Building a Nanobody Interface on a DUF2258 Domain-Containing Protein

A tyrosine on a helix gives this site its character: a broad aromatic ring with a polar hydroxyl at its edge, open to both greasy and hydrogen-bonding partners. It belongs to a DUF2258 domain-containing protein from the TACK group of archaea, and the binder is a nanobody.

Target sequence: MPYELSSGLVIAGAYADKIRRTLFAQAKSINVSTDEVVRASAELNVVLYEILVNRLKIDKGDAVRIRIEYNVNDGKIEWLYGTLKIEAFKRINDEEVGKIVREIIAKAEELIKERLGR
Starting nanobody: QVQLVESGGGSVQAGGSLRLSCAASGSKFKLLGWGWFRQAPGKEREGVAALNLLANETYYADSVKGRFTVSLDNAKNTVYLQMNSLKPEDTALYYCAADVLVGFDGLREDQYQYWGQGTQVTVSA

Backbone model:
């Protein structure tokens, strides 16, 4: 049964470190060497970088969740690339969000009366 | 066991130049990300310049753009930081960092596994 690596939901700028830290934590329980974690993380990062940065052009302030399965054979991590799943979430422009927040706050009392009064 | 050794720090008057070097040894894997960081007294360490070998791109903090240049000599496994038009606010302990992984712009501390001990740069008014 293959192992699974999941980043959880992370800010995209931190994806590479999150993947590496998660793999280190899992590797302790399956006796994979530190060198192998580094090697496997570097391999996966090449693939993820091409997908997230070069092709999807995700901004570092966006969010991602990455999942991939892997096998361990003779102390070596073998990524099962066919299982790679990525969820990507674009951040709504902060200026646009702020404008709406200010507009609604400015009329908050009126809005509350309309929705909860009458 | 990867070791990063910075050199080239020193004292210079405002407007002067310095070139920092950081030599890497002991890595079993190619170092694809390189960064220069600095920490002034009483402040948090900040990213200054970075080199991303997957994207073949360099990145700079706004405070140093146009004045600092990062470069790499692959044959010597050595990264450089050319610092021109130095200002008193550039005074800091400068650290080299490197990693086999690369992230986005490389100016984040948490993207690097390997760190040097730092070299002092002092810019007098």
């Amino acid at each position: 049964m293959p192992y699974e690596l999941s980043s959880g939901l992370v800010i995209a700028g931190a994806y590479a470190d999150k993947i590496r830290r998660t793999l280190f934590a899992q590797a302790k329980s399956i006796n994979v060497s530190t060198d192998e974690v580094v090697r496997a993380s570097a391999e996966l990062n090449v693939v993820l970088y091409e997908i997230l940065v070069n092709r999807l052009k995700i901004d570092k302030g966006d969010a991602v969740r990455i999942r991939i399965e892997y096998n361990v054979n003779d102390g070596k991590i073998e990524w099962l690339y066919g299982t790679l799943k990525i969820e990507a979430f674009k951040r709504i422009n902060d200026e646009e969000v702020g404008k709406i927040v200010r507009e609604i706050i400015a009329k908050a009392e009126e809005l509350i009366k309309e929705r909860l009064g009458r | 066991q990867v070791q990063l050794v910075e050199s080239g720090g020193g004292s210079v008057q405002a407007g002067g130049s310095l070139r920092l070097s950081c030599a890497a040894s002991g890595s079993k894997f190619k170092l694809l990300g390189w960064g220069w960081f600095r920490q002034a007294p009483g402040k948090e360490r900040e990213g200054v310049a970075a080199l991303n070998l997957l994207a073949n791109e360099t990145y700079y903090a706004d405070s140093v753009k146009g004045r600092f240049t990062v470069s790499l000599d692959n044959a010597k496994n050595t990264v450089y930081l050319q610092m021109n038009s130095l200002k008193p606010e550039d005074t800091a302990l400068y650290y080299c960092a490197a990693d086999v992984l690369v992230g986005f712009d490389g100016l984040r501390e948490d993207q690097y596994q390997y760190w040097g001990q730092g070299t002092q740069v002092t810019v007098s008014a």

Residues are numbered sequentially along each chain. The structures are computed, and so is every effect on binding, which comes from a structure prediction model's own scoring of the interface; nothing here is measured.

The tyrosine is the target's Tyr49. In the starting model, the binder's Asn52, Leu54 and Ala55 (CDR2) and Val102 (CDR3) meet it. CDR3 also lays Leu101 and Phe104 on the target, while Asp99 pairs with the target's Arg20 and Asp105 with its Lys60. In CDR1, Lys28 pairs with the target's Asp35, beside Phe29. This design is the first current lead.

1. Problem: What happens with Y59L/L101D/G103D? The binder's Leu101 lies against the target's Ala16, Arg20, Ser41, Ala42 and Asn45, while Tyr59 and Gly103 only graze Tyr49.
Solution: The mutant is predicted to be harmful, and the current lead stays. The model finds no settled placement for the changed residues, so there are no new contacts to read. One plausible reason is that a charged aspartate at 101 suits the aliphatic side chains of Ala16 and Ala42 poorly, though the three substitutions are not separated.

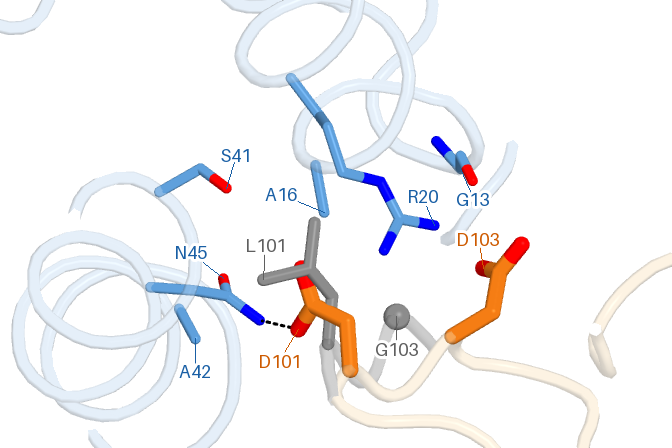
Close-up of L101D and G103D near the target's Ala16, Arg20, Ala42 and Asn45, with old side chains gray, new ones orange and target residues blue. The close-ups each come from a single predicted structure, whose polar contacts are dashed; some don't hold up in repeat predictions, and the text doesn't count them.

2. Problem: Now a single substitution, F104M. The binder's Phe104 sits at the tip of CDR3 against the target's Ala12, Gly13, Tyr15, Val53, Ile58, Asp59 and Lys60. Does this surface need an aromatic ring?
Solution: F104M is expected to help, and it becomes the current lead. Met104 keeps all those contacts except Asp59, and the binder's Asp105 now also packs on Lys60. Leu101 loses Asn45 and Val102 loses Tyr49. Probably methionine, nonpolar and flexible, fits the mixed surface without needing a ring.

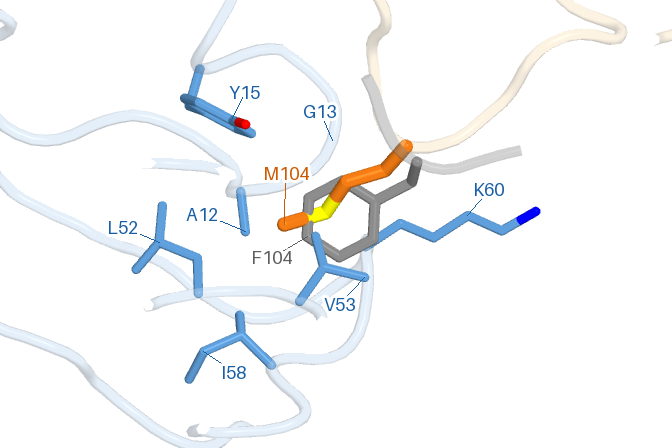
Close-up of F104M beside the target's Tyr15, Val53, Ile58 and Lys60.

3. Problem: Consider F29N/D105W/D110H. The binder's Phe29 packs on the target's Asp35, Val38 and Arg39; Asp105 packs on Lys60 and forms a salt bridge with it; Asp110 lightly touches Asp17. Can other chemistry take over?
Solution: The model predicts weaker binding, so F104M remains the current lead. Asn29 keeps only Arg39. Trp105 packs on Gly13 and Lys60 and hydrogen-bonds to the backbone of Gly13, while His110 finds no steady partner. Loss of the negative charge facing Lys60 may contribute, but the substitutions arrive together.

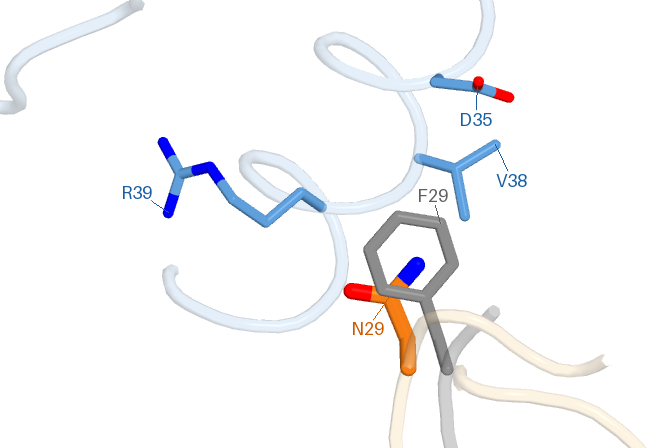
Close-up of F29N by the target's Asp35, Val38 and Arg39.

4. Problem: Next, N52F/D105H/Q113Y. Three polar links are at stake: the binder's Asn52 hydrogen-bonds to Tyr49, Asp105 pairs with Lys60, and Gln113 hydrogen-bonds to Arg20. Can aromatic side chains replace them?
Solution: This mutant is predicted to be strongly harmful, and the current lead is kept. None of the three new side chains settles into a definite position. Histidine cannot supply the negative charge that aspartate offers Lys60, which is a likely part of the trouble; the share of each substitution is unknown.

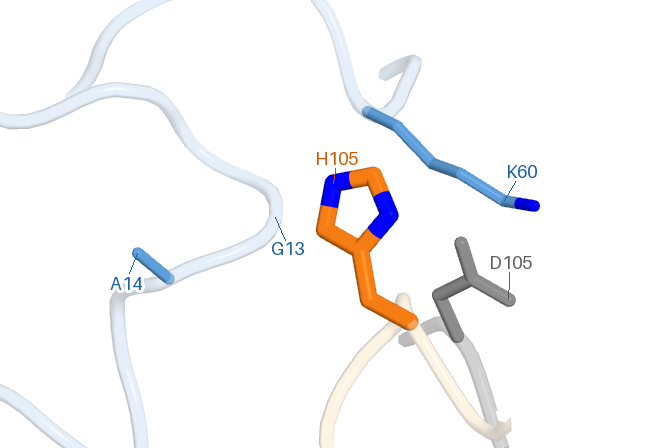
Close-up of D105H near the target's Gly13, Ala14 and Lys60.

5. Problem: L54N stands alone. The binder's Leu54, in CDR2, packs on the target's Val46 and Tyr49. Would a polar side chain of similar size do as well?
Solution: It is expected to hurt, so the current lead does not change. Asn54 merely brushes Tyr49 and loses Val46, although Val102 packs on Tyr49 again. Since nothing else is altered, the loss belongs to this substitution, and the probable reason is that a polar amide is a poor match for a nonpolar contact.

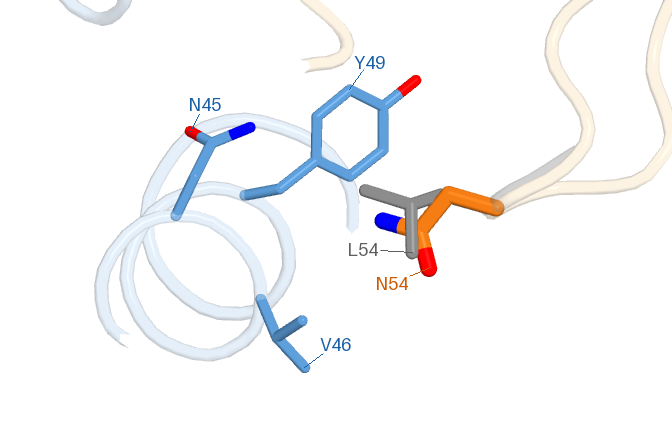
Close-up of L54N beside the target's Val46 and Tyr49.

6. Problem: A55E/L101V changes both CDR2 and CDR3. The binder's Ala55 packs on Tyr49, and Leu101 on Ala16, Arg20, Ser41 and Ala42. What do a longer, charged side chain and a shorter, greasy one do?
Solution: Tighter binding is predicted, and the pair is carried forward as the current lead. Glu55 packs on Tyr49 and hydrogen-bonds to it, something alanine's side chain cannot do, which may help. Val101 packs on Ala42 and Asn45. The binder's Arg108 now packs on Ala14 and hydrogen-bonds to the backbone of Gly13, while Asn52 loses its bond to Tyr49. Credit cannot be divided between the two substitutions.

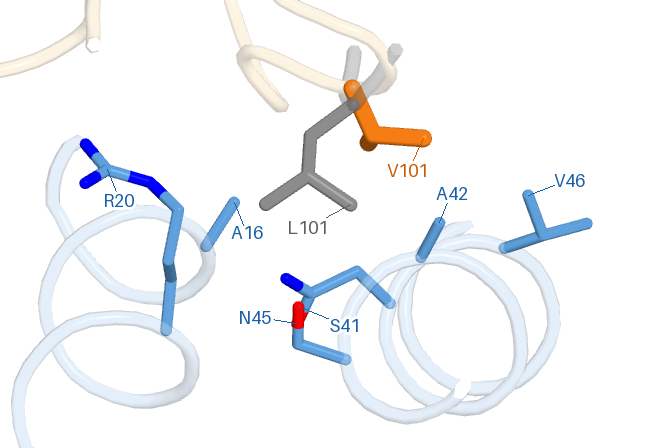
Close-up of L101V near the target's Ala16, Arg20, Ala42 and Asn45.

7. Problem: In F29S/G106L, the binder's Phe29 packs on Val38 and Arg39, whereas Gly106 has no steady target contact. Can CDR1 give up its ring here?
Solution: The mutant is predicted to bind much more weakly, and the current lead holds. Ser29 just skims Val38 and Arg39, and Leu106 touches nothing steadily. Glu55 trades its Tyr49 bond for one to Asn54 and comes near the target's Glu50, a like charge that may be unfavorable. Arg108 also loses its bond to Gly13.

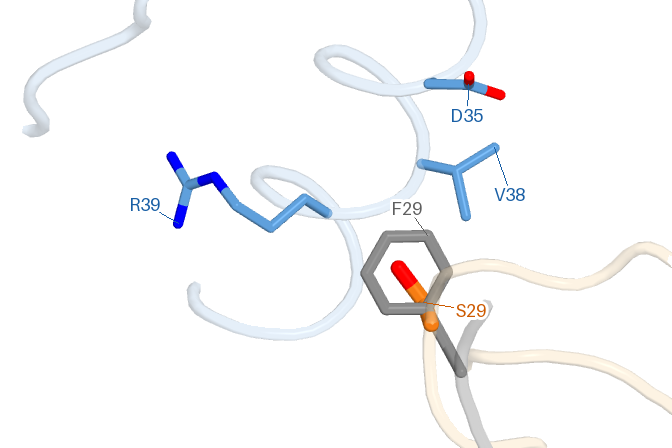
Close-up of F29S near the target's Val38 and Arg39.

8. Problem: What if the same CDR1 site goes larger, in F29W/V102Y/G103Y? Phe29 still packs on Val38 and Arg39 in the current lead, the binder's Val102 brushes Ala16, and Gly103 brushes Tyr15, Ala16 and Tyr49.
Solution: A large loss is predicted, leaving the current lead in place. The model cannot settle any of the three aromatic side chains against the target. Their added bulk, especially where glycine was, may be hard to accommodate, but no single substitution can be blamed.

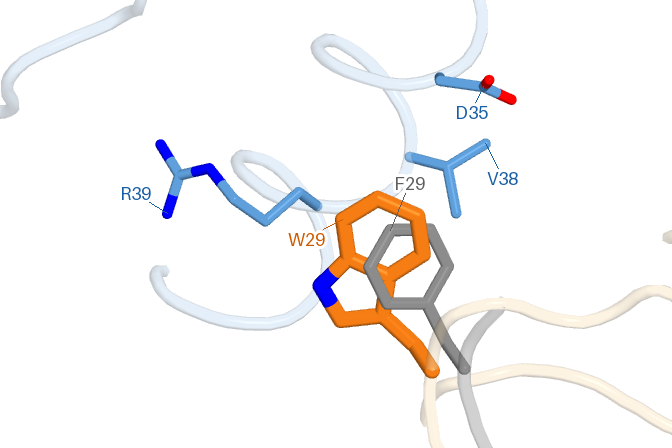
Close-up of F29W near the target's Asp35, Val38 and Arg39.

9. Problem: F29S/G33L/G106L combines a serine in place of the Phe29 that packs on Val38 and Arg39 with leucines at two glycines, Gly33 in CDR1 and Gly106 in CDR3, neither of which steadily touches the target. What does the trio do?
Solution: It is predicted to be strongly helpful and becomes the current lead. Set against mutant 7, it differs only by G33L, so that substitution makes the difference in this background. Yet Leu33 has no steady target contact, and the contacts do not explain the gain. Ser29 grazes Val38 and Arg39, Asn52 bonds to Tyr49, Glu55 bonds to Asn54, and Val101 moves from Ala42 to Ala16.

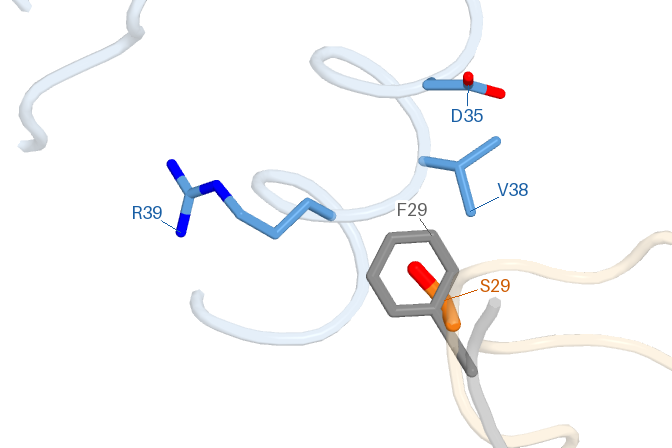
Close-up of F29S, from the mutant F29S/G33L/G106L, near the target's Val38 and Arg39.

10. Problem: Take S29V/R108S. The binder's Ser29 barely meets Val38 and Arg39. Arg108, in CDR3, does far more: it packs on Ala14, hydrogen-bonds to the backbone of Gly13 and forms a salt bridge with Asp17.
Solution: The prediction is a large loss, and the current lead survives. Val29 does pack on Val38 and Arg39, but Ser108 has no steady target contact. Gln111 swaps its backbone bond to Arg20 for a side-chain bond to the backbone of Gly13. The missing positive charge opposite Asp17 is a reasonable suspect.

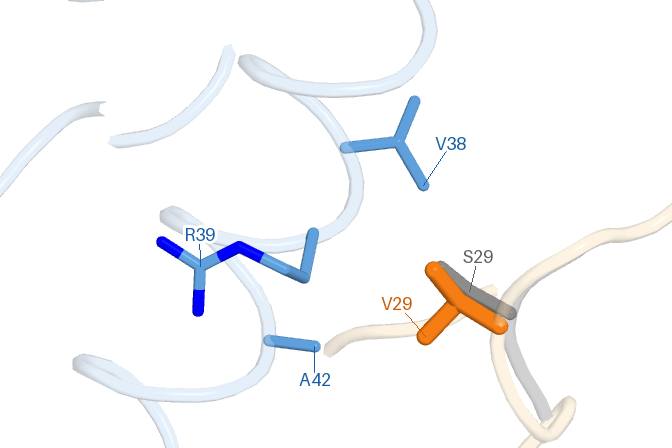
Close-up of S29V near the target's Val38, Arg39 and Ala42.

11. Problem: E55V/M104W/R108K tests three busy positions. Glu55 packs on Tyr49 and bonds to Asn54; Met104 covers Ala12, Gly13, Tyr15, Leu52, Val53, Ile58 and Lys60; Arg108 holds Gly13, Ala14 and Asp17. Is keeping the charge at 108 enough?
Solution: The mutant is expected to hurt badly, so the current lead stands. Trp104 keeps every contact of Met104 and adds a hydrogen bond to the backbone of Ile58. Val55, however, only brushes Tyr49 and Asn54, and Lys108 reaches nothing steadily. Valine's side chain cannot hydrogen-bond to Asn54, which may be part of the cost.

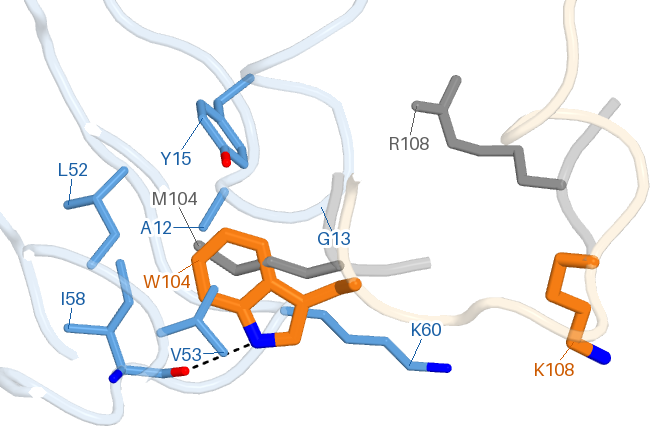
Close-up of M104W and R108K near the target's Gly13, Tyr15, Val53, Ile58 and Lys60.

12. Problem: L54P/Y114F returns to CDR2. The binder's Leu54 packs on Tyr49, and Tyr114, late in CDR3, lightly touches Val38. Can a compact, rigid proline stand in for leucine?
Solution: Much weaker binding is predicted, and the current lead is retained. Pro54 has no steady target contact, while Phe114 touches Val38 as lightly as tyrosine did. Losing the nonpolar contact with Tyr49 is the likelier cause, though the pair is not separated.

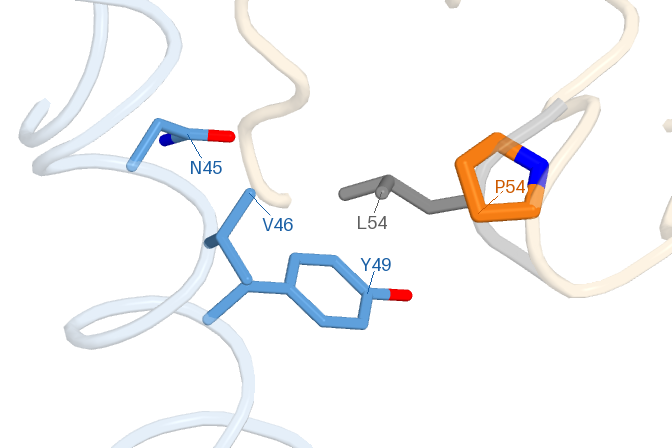
Close-up of L54P near the target's Val46 and Tyr49.

13. Problem: D99E/R108E/Y114N mixes a conservative change with a charge reversal. The binder's Asp99 pairs with Arg20, Arg108 bonds to Gly13, packs on Ala14 and pairs with Asp17, and Tyr114 grazes Val38.
Solution: This is predicted to be strongly harmful, and the current lead remains. Glu99 keeps the salt bridge to Arg20, but Glu108 and Asn114 have no steady contact. A negative side chain at 108 would be repelled by Asp17, a likely contributor among the three substitutions.

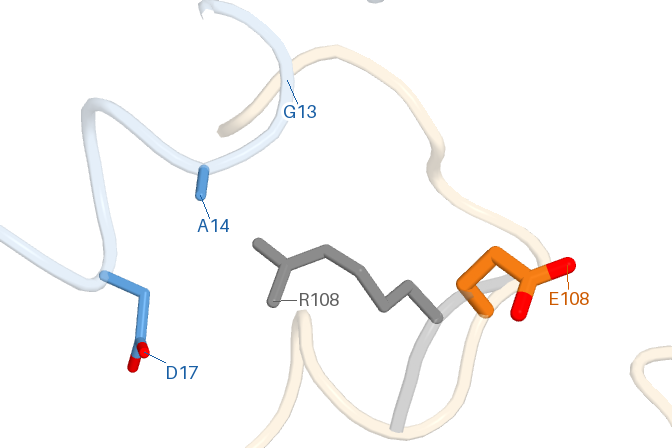
Close-up of R108E near the target's Gly13, Ala14 and Asp17.

14. Problem: L54F, alone, asks whether the nonpolar contact on Tyr49 can be aromatic instead of aliphatic.
Solution: It is predicted to be harmless, with no real change either way, so the current lead keeps leucine. Phe54 packs on both Val46 and Tyr49, though Arg108 loses its bond to Gly13. Apparently either nonpolar side chain serves here.

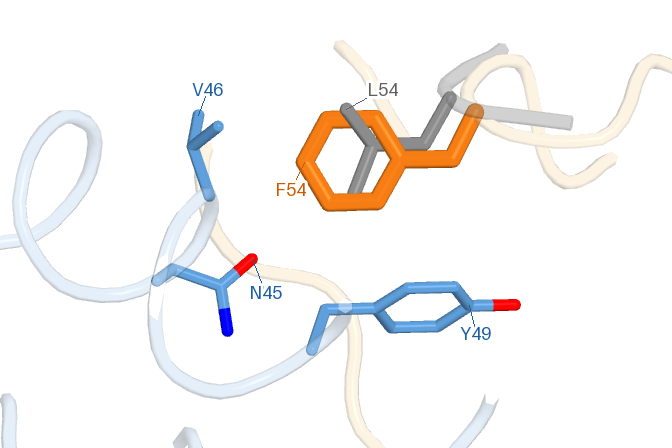
Close-up of L54F near the target's Val46 and Tyr49.

15. Problem: S29E/Y112R puts charge at two edges. Ser29 grazes Val38 and Arg39, and the binder's Tyr112 grazes Arg20. Does either gain a partner?
Solution: The model expects the mutant to hurt, and the current lead is unchanged. Glu29 packs on Val38 and Arg39, but Arg112 finds no steady contact, and Arg108 loses its salt bridge to Asp17. Like charge between Arg112 and the target's Arg20 may work against the pair.

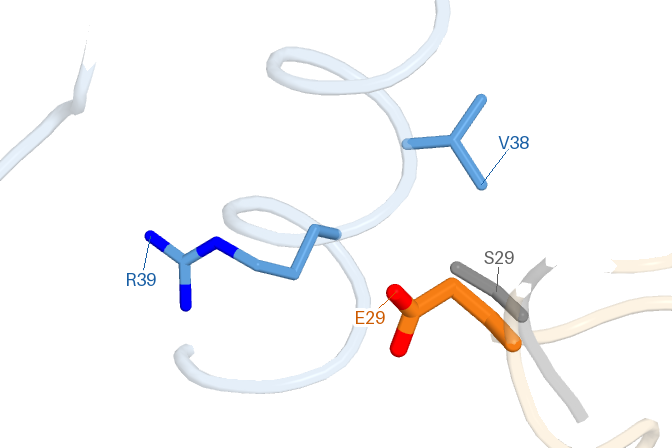
Close-up of S29E near the target's Val38 and Arg39.

16. Problem: V101F/R108D/Q111E reworks the middle of CDR3. Val101 packs on Ala16, Ser41 and Asn45; Arg108 holds Gly13, Ala14 and Asp17; Gln111 bonds to Arg20 through its own backbone.
Solution: A large loss is predicted, and the current lead stays. No changed residue finds a settled place. Asp108 would set a negative charge toward Asp17, a plausible problem, but the bulk of Phe101 cannot be ruled out.

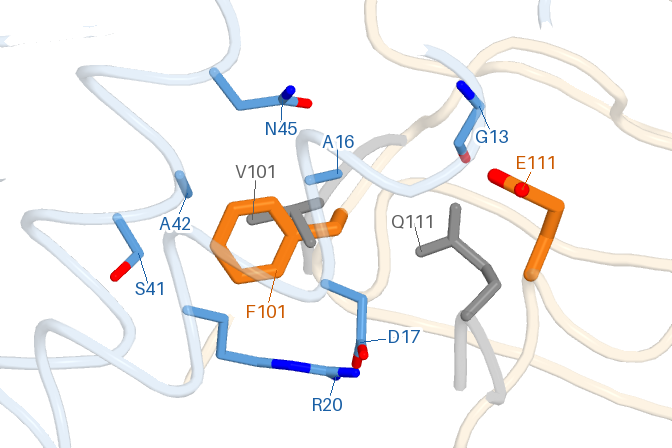
Close-up of V101F and Q111E near the target's Ala16, Arg20, Ser41 and Asn45.

17. Problem: In V100A/Y112R, the binder's Val100 packs on Val38 and Ala42, and Tyr112 grazes Arg20. How much does a small nonpolar side chain matter?
Solution: The mutant is predicted to bind far more weakly, so the current lead is not replaced. Ala100 only skims Val38 and Ala42, Arg112 has no steady contact, and Arg108 loses Gly13, Ala14 and Asp17 together. Alanine's smaller nonpolar surface probably contributes, but Y112R clouds the reading.

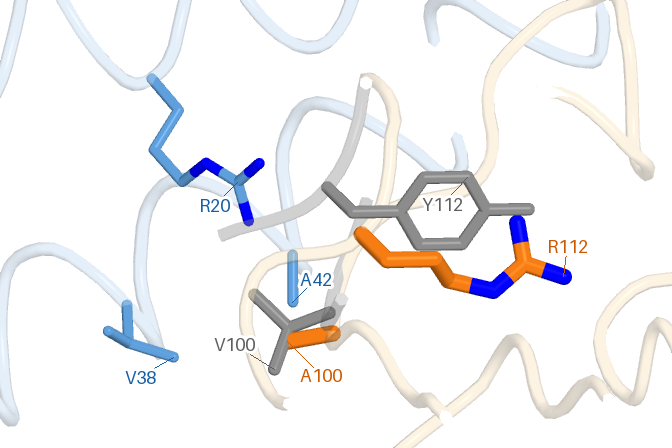
Close-up of V100A and Y112R near the target's Arg20, Val38 and Ala42.

The overall best is therefore the mutant from problem 9, which carries F29S/G33L/A55E/L101V/F104M/G106L relative to the start and is predicted to bind far more tightly than it.

Final nanobody: QVQLVESGGGSVQAGGSLRLSCAASGSKSKLLLWGWFRQAPGKEREGVAALNLLENETYYADSVKGRFTVSLDNAKNTVYLQMNSLKPEDTALYYCAADVVVGMDLLREDQYQYWGQGTQVTVSA

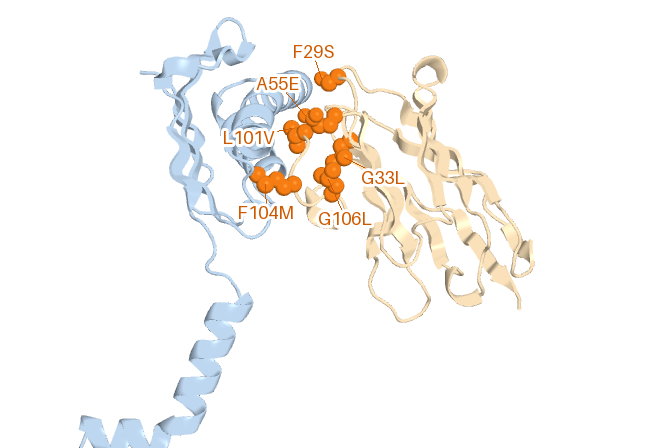
The whole final complex, with the target pale blue, the binder pale orange and the side chains that differ from the start as orange spheres.

What does this target want from a binder? Around Tyr49, the predictions favor a nonpolar side chain at 54, where leucine and phenylalanine do equally well and asparagine does not. Glutamate at 55 and asparagine at 52 add polar contacts, though neither is tested alone. At 104, methionine is favored over phenylalanine against the surface from Ala12 to Lys60; tryptophan keeps the contacts but appears only in a losing combination. Valine suits 100 and 101, with aspartate and phenylalanine at 101 both found in losing company.

Charge should answer charge: Lys28 to Asp35, Asp99 to Arg20, Asp105 to Lys60 and Arg108 to Asp17. Every mutant that replaces Arg108 or Asp105 fares worse, always alongside other substitutions. Even lysine at 108 loses the arginine's contacts, so charge alone may not be enough. It also seems wise to avoid bulk or charge at Gly103 and arginine at 112, with the same reservation.

Position 29 needs no broad contact, since serine serves in the best design, but only with Leu33 present. Leu33 itself is a reminder that a residue without steady target contact can still matter greatly to the prediction.